Changing a nanobody against a Rhodococcus Mov34/MPN/PAD-1 family protein

The target is a Mov34/MPN/PAD-1 family protein from Rhodococcus, possibly a single domain of it: MTSRRRTVKRAQQVTITQAALASAEKAAWAALPFETGGILIGWRHEATVHIVDTLEVADGRAESHTYRRIHSAAQKHLDAYLAEHDDPHLGYIGEWHTHPRPQSPSPLDLASLRSVAQQLTSPIALLVVAVDPDRSGTTAHVRIGGRARFNRVTVTAASLDVLP

The starting nanobody, numbered sequentially along its chain, is: QVQLQESGGGLVQAGGSLRLSCAASGSISSFNVLGWYRQAPGKLRELVAAILGGDRIHYADSVKGRFTISRDNAKNTVYLQMNSLKAEDTAVYYCNARINAVAFFEEYWGQGTQVTVSS

In silico complex, binder last:
């Protein structure tokens, strides 16, 4: 019997505001033929991650097709964002980047998410916004990195619920 | 790992005052969110007050002007001074500490202290 999917998927949900998703999609189109990315802002409630904003951390020095940012640059963006918001629940909840082709997260993307999740005691989201080159649209892929039973780090797919 | 322990709760008459303390087992200077939450029977846990980065302070509307949050980094302690207490302030009060950084998120809760305000 292989019904473990229901238990794991029920424990991990991701929501995103329509404005945050639109911002990431706009950045994805503007970055073509290159990738861009940054950090996700939101909060955690029980087993759910809520994305309310995407911050682009793109200084034009990324040379790989996989997002990787210097923590100091990303931290400066986070600090500036939080200084303008007096909501104690807002914070860093993950990372995002774009693909210039309709591709799901790569094995390298998943390995990077797992590496970050090993440093944390709470779930972390990866949002990948993939662009279709024939301009038929975008696809959002979400993965959750987190600790499972026996303190093992797992990366799982999650459904993405878009909220107004 | 950091452990948080609340103290200072008890029974008090309406109009009275209490001071809650939250002692941490380690340094609190690294946390950029320190806060107090409360939960009354049958209700959801709600934010009462928080100290944010840059020492900005946030209060719930229901407690503004009556409650004061503060901290003492040398003692690794967060305080909640509660004045002009009302019956609706009756709840279990929880201390919360959070690190809000890129690729580093930790959150800790205390076990709670009961505050009961009699009419």
């Amino acid at each position: 019997m292989t019904s473990r999917r229901r238990t794991v998927k029920r424990a991990q949900q991701v929501t995103i505001t329509q404005a945050a998703l639109a911002s990431a999609e706009k950045a994805a189109w503007a970055a073509l033929p290159f990738e861009t990315g940054g950090i996700l802002i939101g909060w955690r409630h029980e087993a759910t991650v809520h994305i309310v904003d995407t911050l682009e951390v793109a200084d034009g020095r990324a040379e790989s097709h996989t997002y990787r940012r210097i923590h100091s640059a990303a931290q400066k963006h986070l600090d500036a964002y939080l200084a303008e918001h007096d909501d104690p629940h807002l914070g860093y909840i993950g990372e995002w980047h774009t693909h210039p082709r309709p591709q799901s997260p790569s094995p390298l993307d998943l390995a990077s998410l797992r590496s970050v999740a090993q440093q944390l005691t709470s779930p972390i989201a990866l949002l990948v916004v993939a662009v279709d080159p024939d301009r038929s649209g975008t696809t959002a892929h979400v993965r959750i990195g987190g600790r499972a039973r026996f303190n093992r780090v797992t990366v799982t797919a999650a459904s993405l619920d878009v909220l107004p | 790992q950091v452990q948080l322990q609340e103290s200072g709760g008890g029974l008090v008459q309406a109009g009275g005052s209490l001071r809650l303390s939250c002692a941490a087992s380690g340094s609190i200077s690294s946390f950029n969110v320190l806060g107090w939450y409360r939960q009354a029977p049958g209700k959801l846990r709600e934010l009462v007050a928080a100290i944010l980065g840059g020492d900005r302070i946030h209060y719930a509307d229901s407690v503004k002007g009556r409650f004061t949050i503060s901290r003492d980094n040398a003692k690794n302690t967060v305080y909640l001074q509660m004045n002009s207490l009302k019956a609706e302030d009756t709840a279990v009060y929880y201390c919360n500490a959070r690190i809000n950084a890129v690729a580093f998120f930790e959150e800790y809760w205390g076990q709670g202290t009961q505050v009961t305000v009699s009419s």

All structures and effects on binding described here come from computation, not measurement.

1. What happens when L52P puts a proline in the binder's CDR2? Prediction: a large loss. Leu52 rests against the target's Asp86 and Pro88, whereas Pro52 only grazes Pro88. The binder's His58 also loses its hydrogen bond to the Asp86 backbone, and its Leu47 loses contact with target His89. Proline has less reach and restricts the backbone, which may disturb the surrounding contacts. The starting design remains the parent sequence.

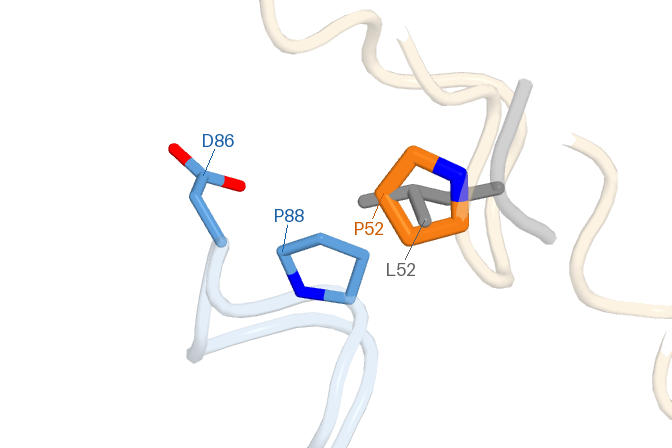
L52P beside target Asp86 and Pro88, with the old side chain gray, the new one orange and target residues blue. Only one of the repeated predictions is pictured each time, with dashes for its possible hydrogen bonds; the description keeps to bonds found in a majority of the models.

2. How does methionine fare at the same position, in L52M? Prediction: this mutant comes out ahead. Met52 lies against target Asp86 and Pro88 just as leucine does, so the contacts alone do not explain the gain. A flexible, unbranched side chain may settle more comfortably on this target loop. L52M enters the parent sequence.

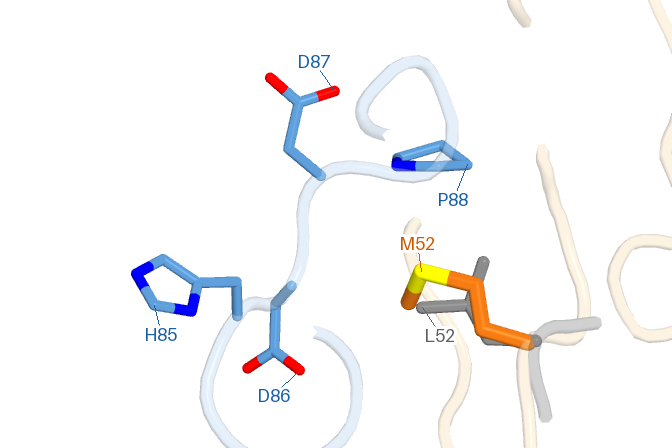
L52M with target His85, Asp86, Asp87 and Pro88.

3. What follows from combining H58Y in CDR2 with A101R and F105P in CDR3? Prediction: together they boost binding. Tyr58 keeps the contact with target Pro88 but lacks histidine's hydrogen bond to the Asp86 backbone. Arg101, like alanine, only brushes the target. Pro105 trades phenylalanine's contact with target Ser122 for Tyr92 and Leu120, plausibly better partners for a nonpolar ring.

Elsewhere, binder Leu44 meets target His45, and binder Tyr37 loses its hydrogen bond to target His89. The binder's Asn100 gains a backbone hydrogen bond to target Gln75 and contact with Leu82, while giving up Gly91 and its bond to the Tyr92 backbone. This mutant alone cannot divide the credit, and all three changes are carried forward.

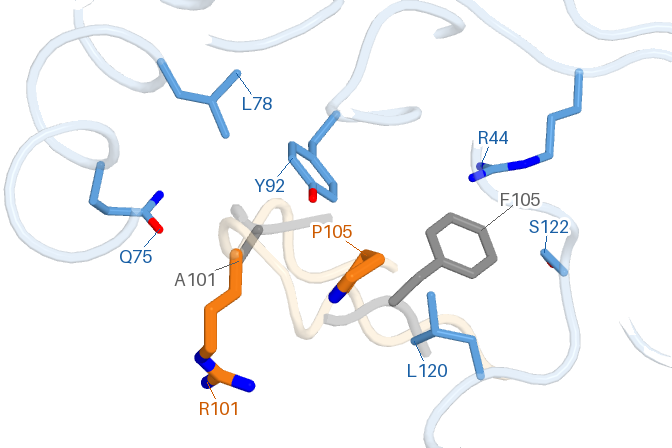
F105P and A101R with target Arg44, Gln75, Leu78, Tyr92, Leu120 and Ser122.

4. What does a much larger side chain do in CDR3, with A103Y? Prediction: essentially no difference. Ala103 touches target His71. Tyr103 keeps that contact, reaches the target's Tyr67, Glu95 and Val116, and forms a hydrogen bond to Glu95. The added contacts bring no clear benefit, perhaps because fitting the ring and burying polar groups carry costs of their own. The parent sequence keeps Ala103.

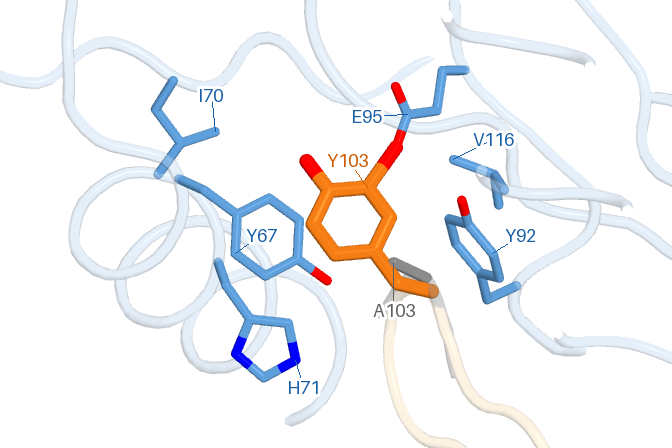
A103Y among target Tyr67, Ile70, His71, Tyr92, Glu95 and Val116.

5. How does the binder respond when R101Y exchanges a positive charge for an aromatic ring? Prediction: binding is diminished. Both side chains make only glancing contact with target Gln75 and Tyr92, so the contacts leave this result unexplained. Arg101 stays.

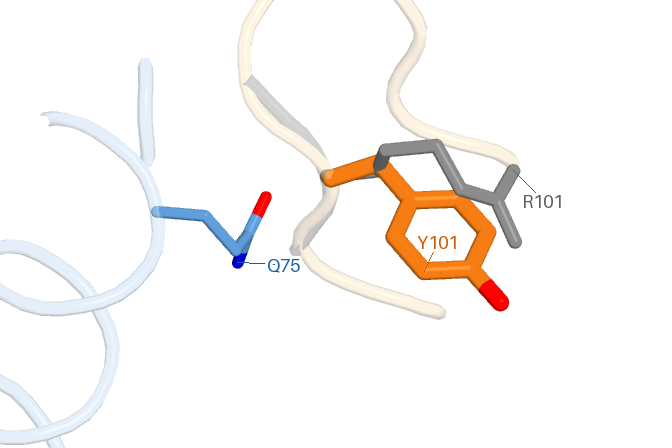
R101Y next to target Gln75.

6. What if A103G removes the side chain at binder position 103? Prediction: a gain. Alanine's contact with target His71 gives way to a hydrogen bond from the Gly103 backbone to target Tyr92. Glycine allows backbone angles that other residues find costly, and may let CDR3 turn to make this bond. Since bulky tyrosine is tolerated here, backbone freedom seems a likelier explanation than relief of crowding. A103G joins the parent sequence.

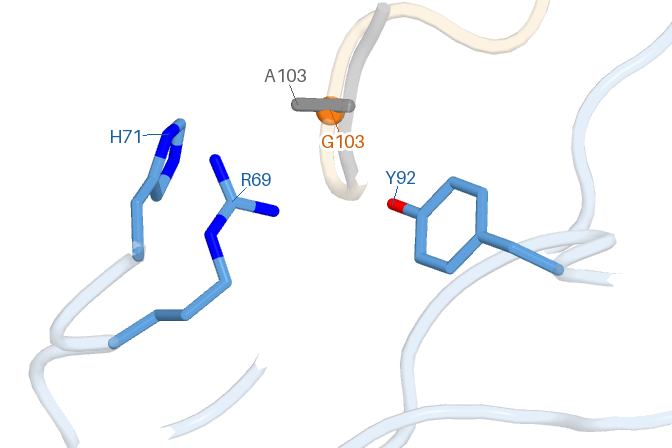
A103G with target Arg69, His71 and Tyr92.

7. What happens when P105F restores the starting residue at this CDR3 position? Prediction: the mutant is a poorer binder. Pro105 sits against target Tyr92 and Leu120, while Phe105 meets Arg44 and Ser122 instead, and the nanobody shifts on the target. Binder Leu44 leaves target His45, and binder Asn100 loses its links to target Gln75 and Leu82. New contacts, including the restored hydrogen bond from binder Tyr37 to target His89, apparently do not compensate. This single reversal suggests that proline contributes to the gain in mutant 3, and Pro105 is retained.

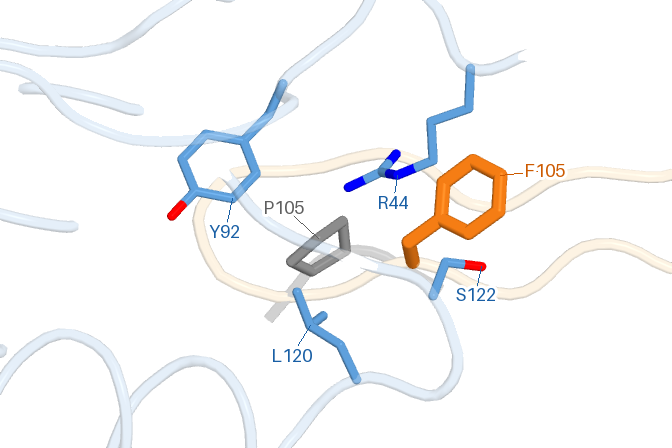
P105F with target Arg44, Tyr92, Leu120 and Ser122.

8. How does R56Q in CDR2 fare together with N100V and E107K in CDR3? Prediction: a large loss. The mutant cannot be placed reliably on the target, so its contacts are unknown. In the parent sequence, Arg56 forms a salt bridge with target Asp86 and a hydrogen bond to the Leu82 backbone, Asn100 bonds to the target's Tyr92 backbone, and Glu107 skims target Thr121 and Ser122. Glutamine cannot form the salt bridge, nor valine a side-chain hydrogen bond, but the blame cannot be assigned to one change. None is kept.

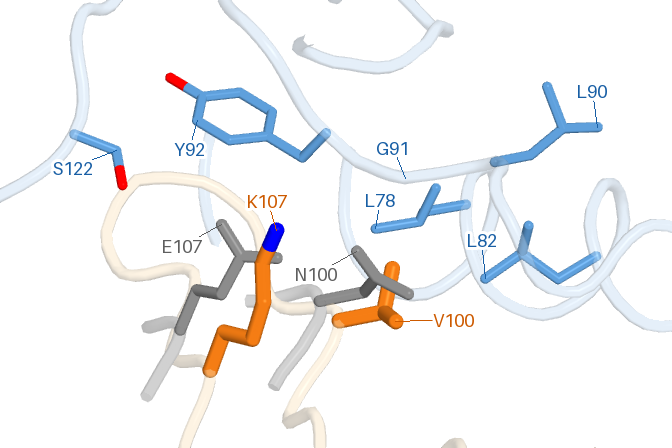
N100V and E107K with target Leu78, Leu82, Leu90, Gly91, Tyr92 and Ser122.

9. What does an aromatic ring do at binder position 100, in N100F? Prediction: the mutant comes out far behind. Phe100 preserves the backbone hydrogen bond to target Gln75 and the contact with Leu82, and adds Gly91. However, it loses asparagine's hydrogen bond to the target's Tyr92 backbone. A bulky nonpolar ring may crowd this spot and leave that backbone without a polar partner. Asn100 remains.

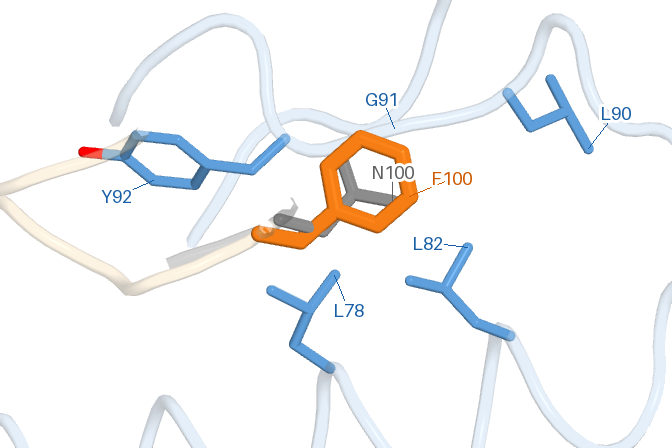
N100F among target Leu78, Leu82, Leu90, Gly91 and Tyr92.

10. What is the effect of removing a hydroxyl group from CDR2, with Y58F? Prediction: the change is harmless, with no clear gain. Either ring lies against target Pro88, which suggests that the aromatic surface does the work and the hydroxyl adds little. The parent sequence keeps Tyr58.

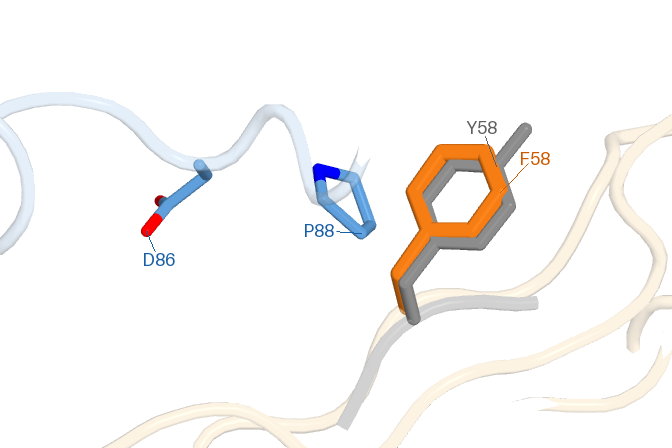
Y58F beside target Asp86 and Pro88.

11. How does N100V behave on its own? Prediction: it is harmful. Val100 holds the backbone bond to target Gln75 and touches Leu78, Leu82 and Gly91. Yet the bond to the target's Tyr92 backbone disappears, as does the one from binder Gly103 to Tyr92. As with phenylalanine, added packing seems a poor substitute for hydrogen bonding. The loss is smaller than in mutant 8, suggesting that at least one of the other changes there also does harm. Valine is not adopted.

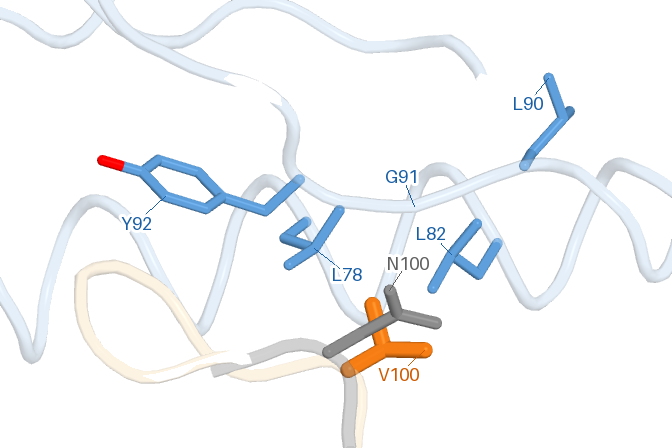
N100V with target Leu78, Leu82, Leu90, Gly91 and Tyr92.

12. What if F104A trims a CDR3 side chain to a methyl group? Prediction: binding is about the same. Phe104 leans on target Gln119, while Ala104 just reaches Leu120, and binder Val102 picks up target His71. Either the ring contributes little or the new contact offsets its removal. The parent sequence is unchanged.

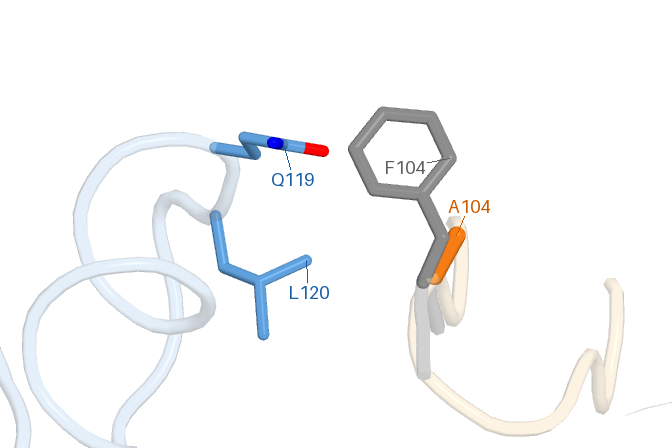
F104A near target Gln119 and Leu120.

13. What if F104Y adds a hydroxyl to that ring instead? Prediction: neither a gain nor a loss. Tyr104 rests on target Gln119 as phenylalanine does, and its hydroxyl finds no hydrogen-bond partner on the target. Together with the alanine mutant, this points to a tolerant position. Phe104 stays.

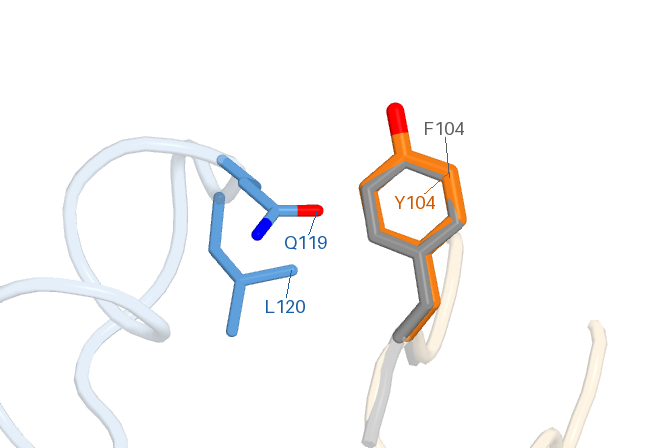
F104Y near target Gln119 and Leu120.

14. What comes of combining M52A in CDR2 with R98H and P105M in CDR3? Prediction: binding is greatly diminished. No trustworthy arrangement of the complex emerges, leaving only the old contacts to interpret. Met52 covers target Asp86 and Pro88, Arg98 donates a hydrogen bond to the Pro88 backbone, and Pro105 meets target Tyr92 and Leu120. Shortening the first two side chains while releasing proline's constraint may weaken both patches at once, although the individual effects cannot be separated. All three changes are dropped.

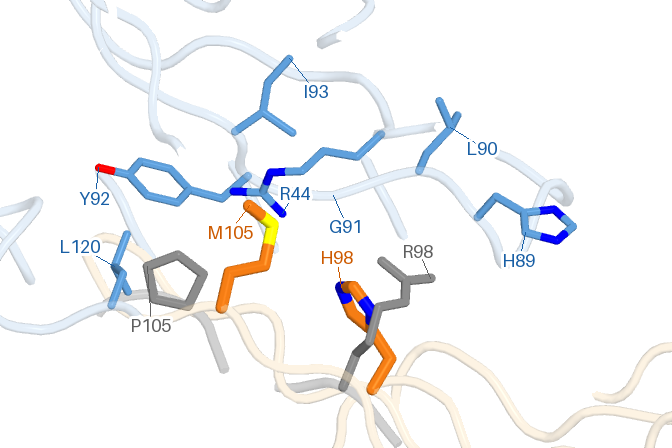
P105M and R98H with target Arg44, His89, Leu90, Gly91, Tyr92, Ile93 and Leu120.

15. How does a smaller polar residue fare in CDR1, with N32S? Prediction: the mutant is roughly level with the parent sequence. Neither Asn32 nor Ser32 makes lasting contact with the target, which probably explains the indifference. Binder Val102 gains contact with target His71 without evident benefit. Asn32 is retained.

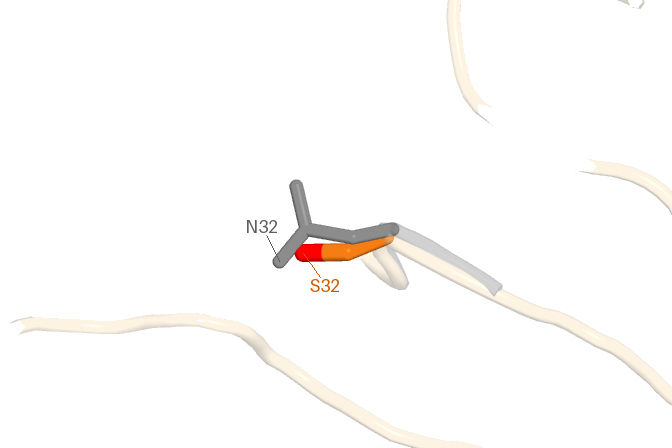
N32S, with no target residue close enough to be drawn.

16. What happens when N100D replaces the CDR3 amide with a carboxylate? Prediction: binding is little changed. Asp100 keeps the backbone bond to target Gln75, the contact with Leu82 and the hydrogen bond to the Tyr92 backbone. It also touches target Gly91, while binder Glu107 gains a hydrogen bond to target Ser122. Aspartate resembles asparagine in shape and can accept hydrogen bonds, which may be why it is tolerated where valine and phenylalanine are not. The parent sequence keeps Asn100.

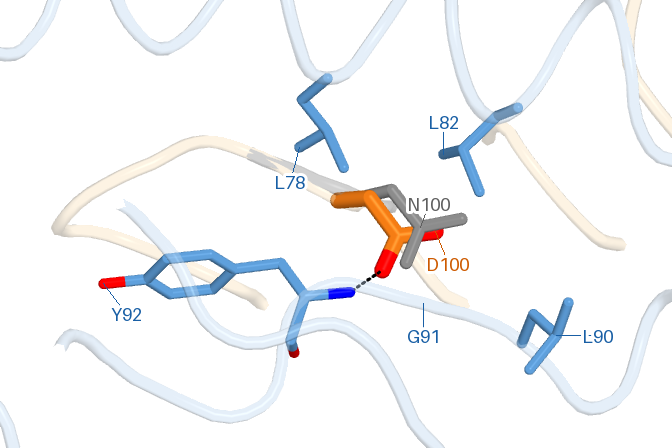
N100D among target Leu78, Leu82, Leu90, Gly91 and Tyr92.

The best design is mutant 6, a far better predicted binder than the start, carrying L52M, H58Y, A101R, A103G and F105P: QVQLQESGGGLVQAGGSLRLSCAASGSISSFNVLGWYRQAPGKLRELVAAIMGGDRIYYADSVKGRFTISRDNAKNTVYLQMNSLKAEDTAVYYCNARINRVGFPEEYWGQGTQVTVSS

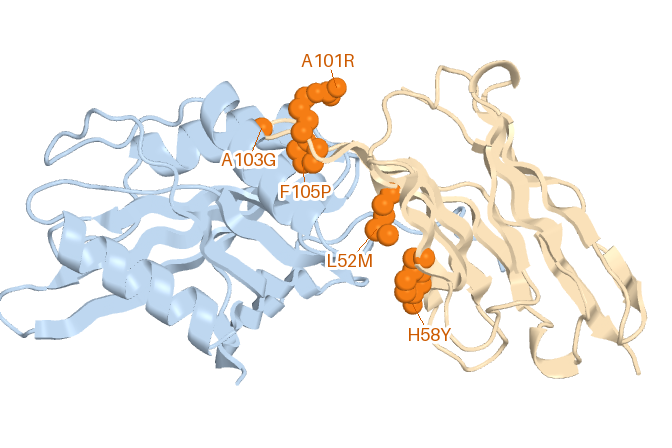
The final complex, with the target pale blue, the binder pale orange and the side chains that differ from the start as orange spheres.

The predictions favor a binder that holds two neighboring parts of this target. The first is the loop around target Asp86, Pro88 and His89. The binder's Leu47, Ala50, Met52 and Tyr58 surround Pro88, with methionine preferred to leucine at 52 and either tyrosine or phenylalanine serving at 58. Binder Arg56 and Arg98 add a salt bridge and hydrogen bonds to the target backbone. They look worth preserving, though neither is changed alone.

The second part includes the target helix bearing Gln75, Leu78 and Leu82, together with Tyr92 and Leu120, and the binder's Val102 supplies much of the packing. Here the predictions favor a small hydrogen-bonding residue, asparagine or aspartate, at binder position 100, arginine over tyrosine at 101, glycine at 103 and proline at 105. Positions 32 and 104 tolerate the changes tried. The predictions argue against proline at 52, phenylalanine at 105, and trading the hydrogen bond at 100 for nonpolar contact.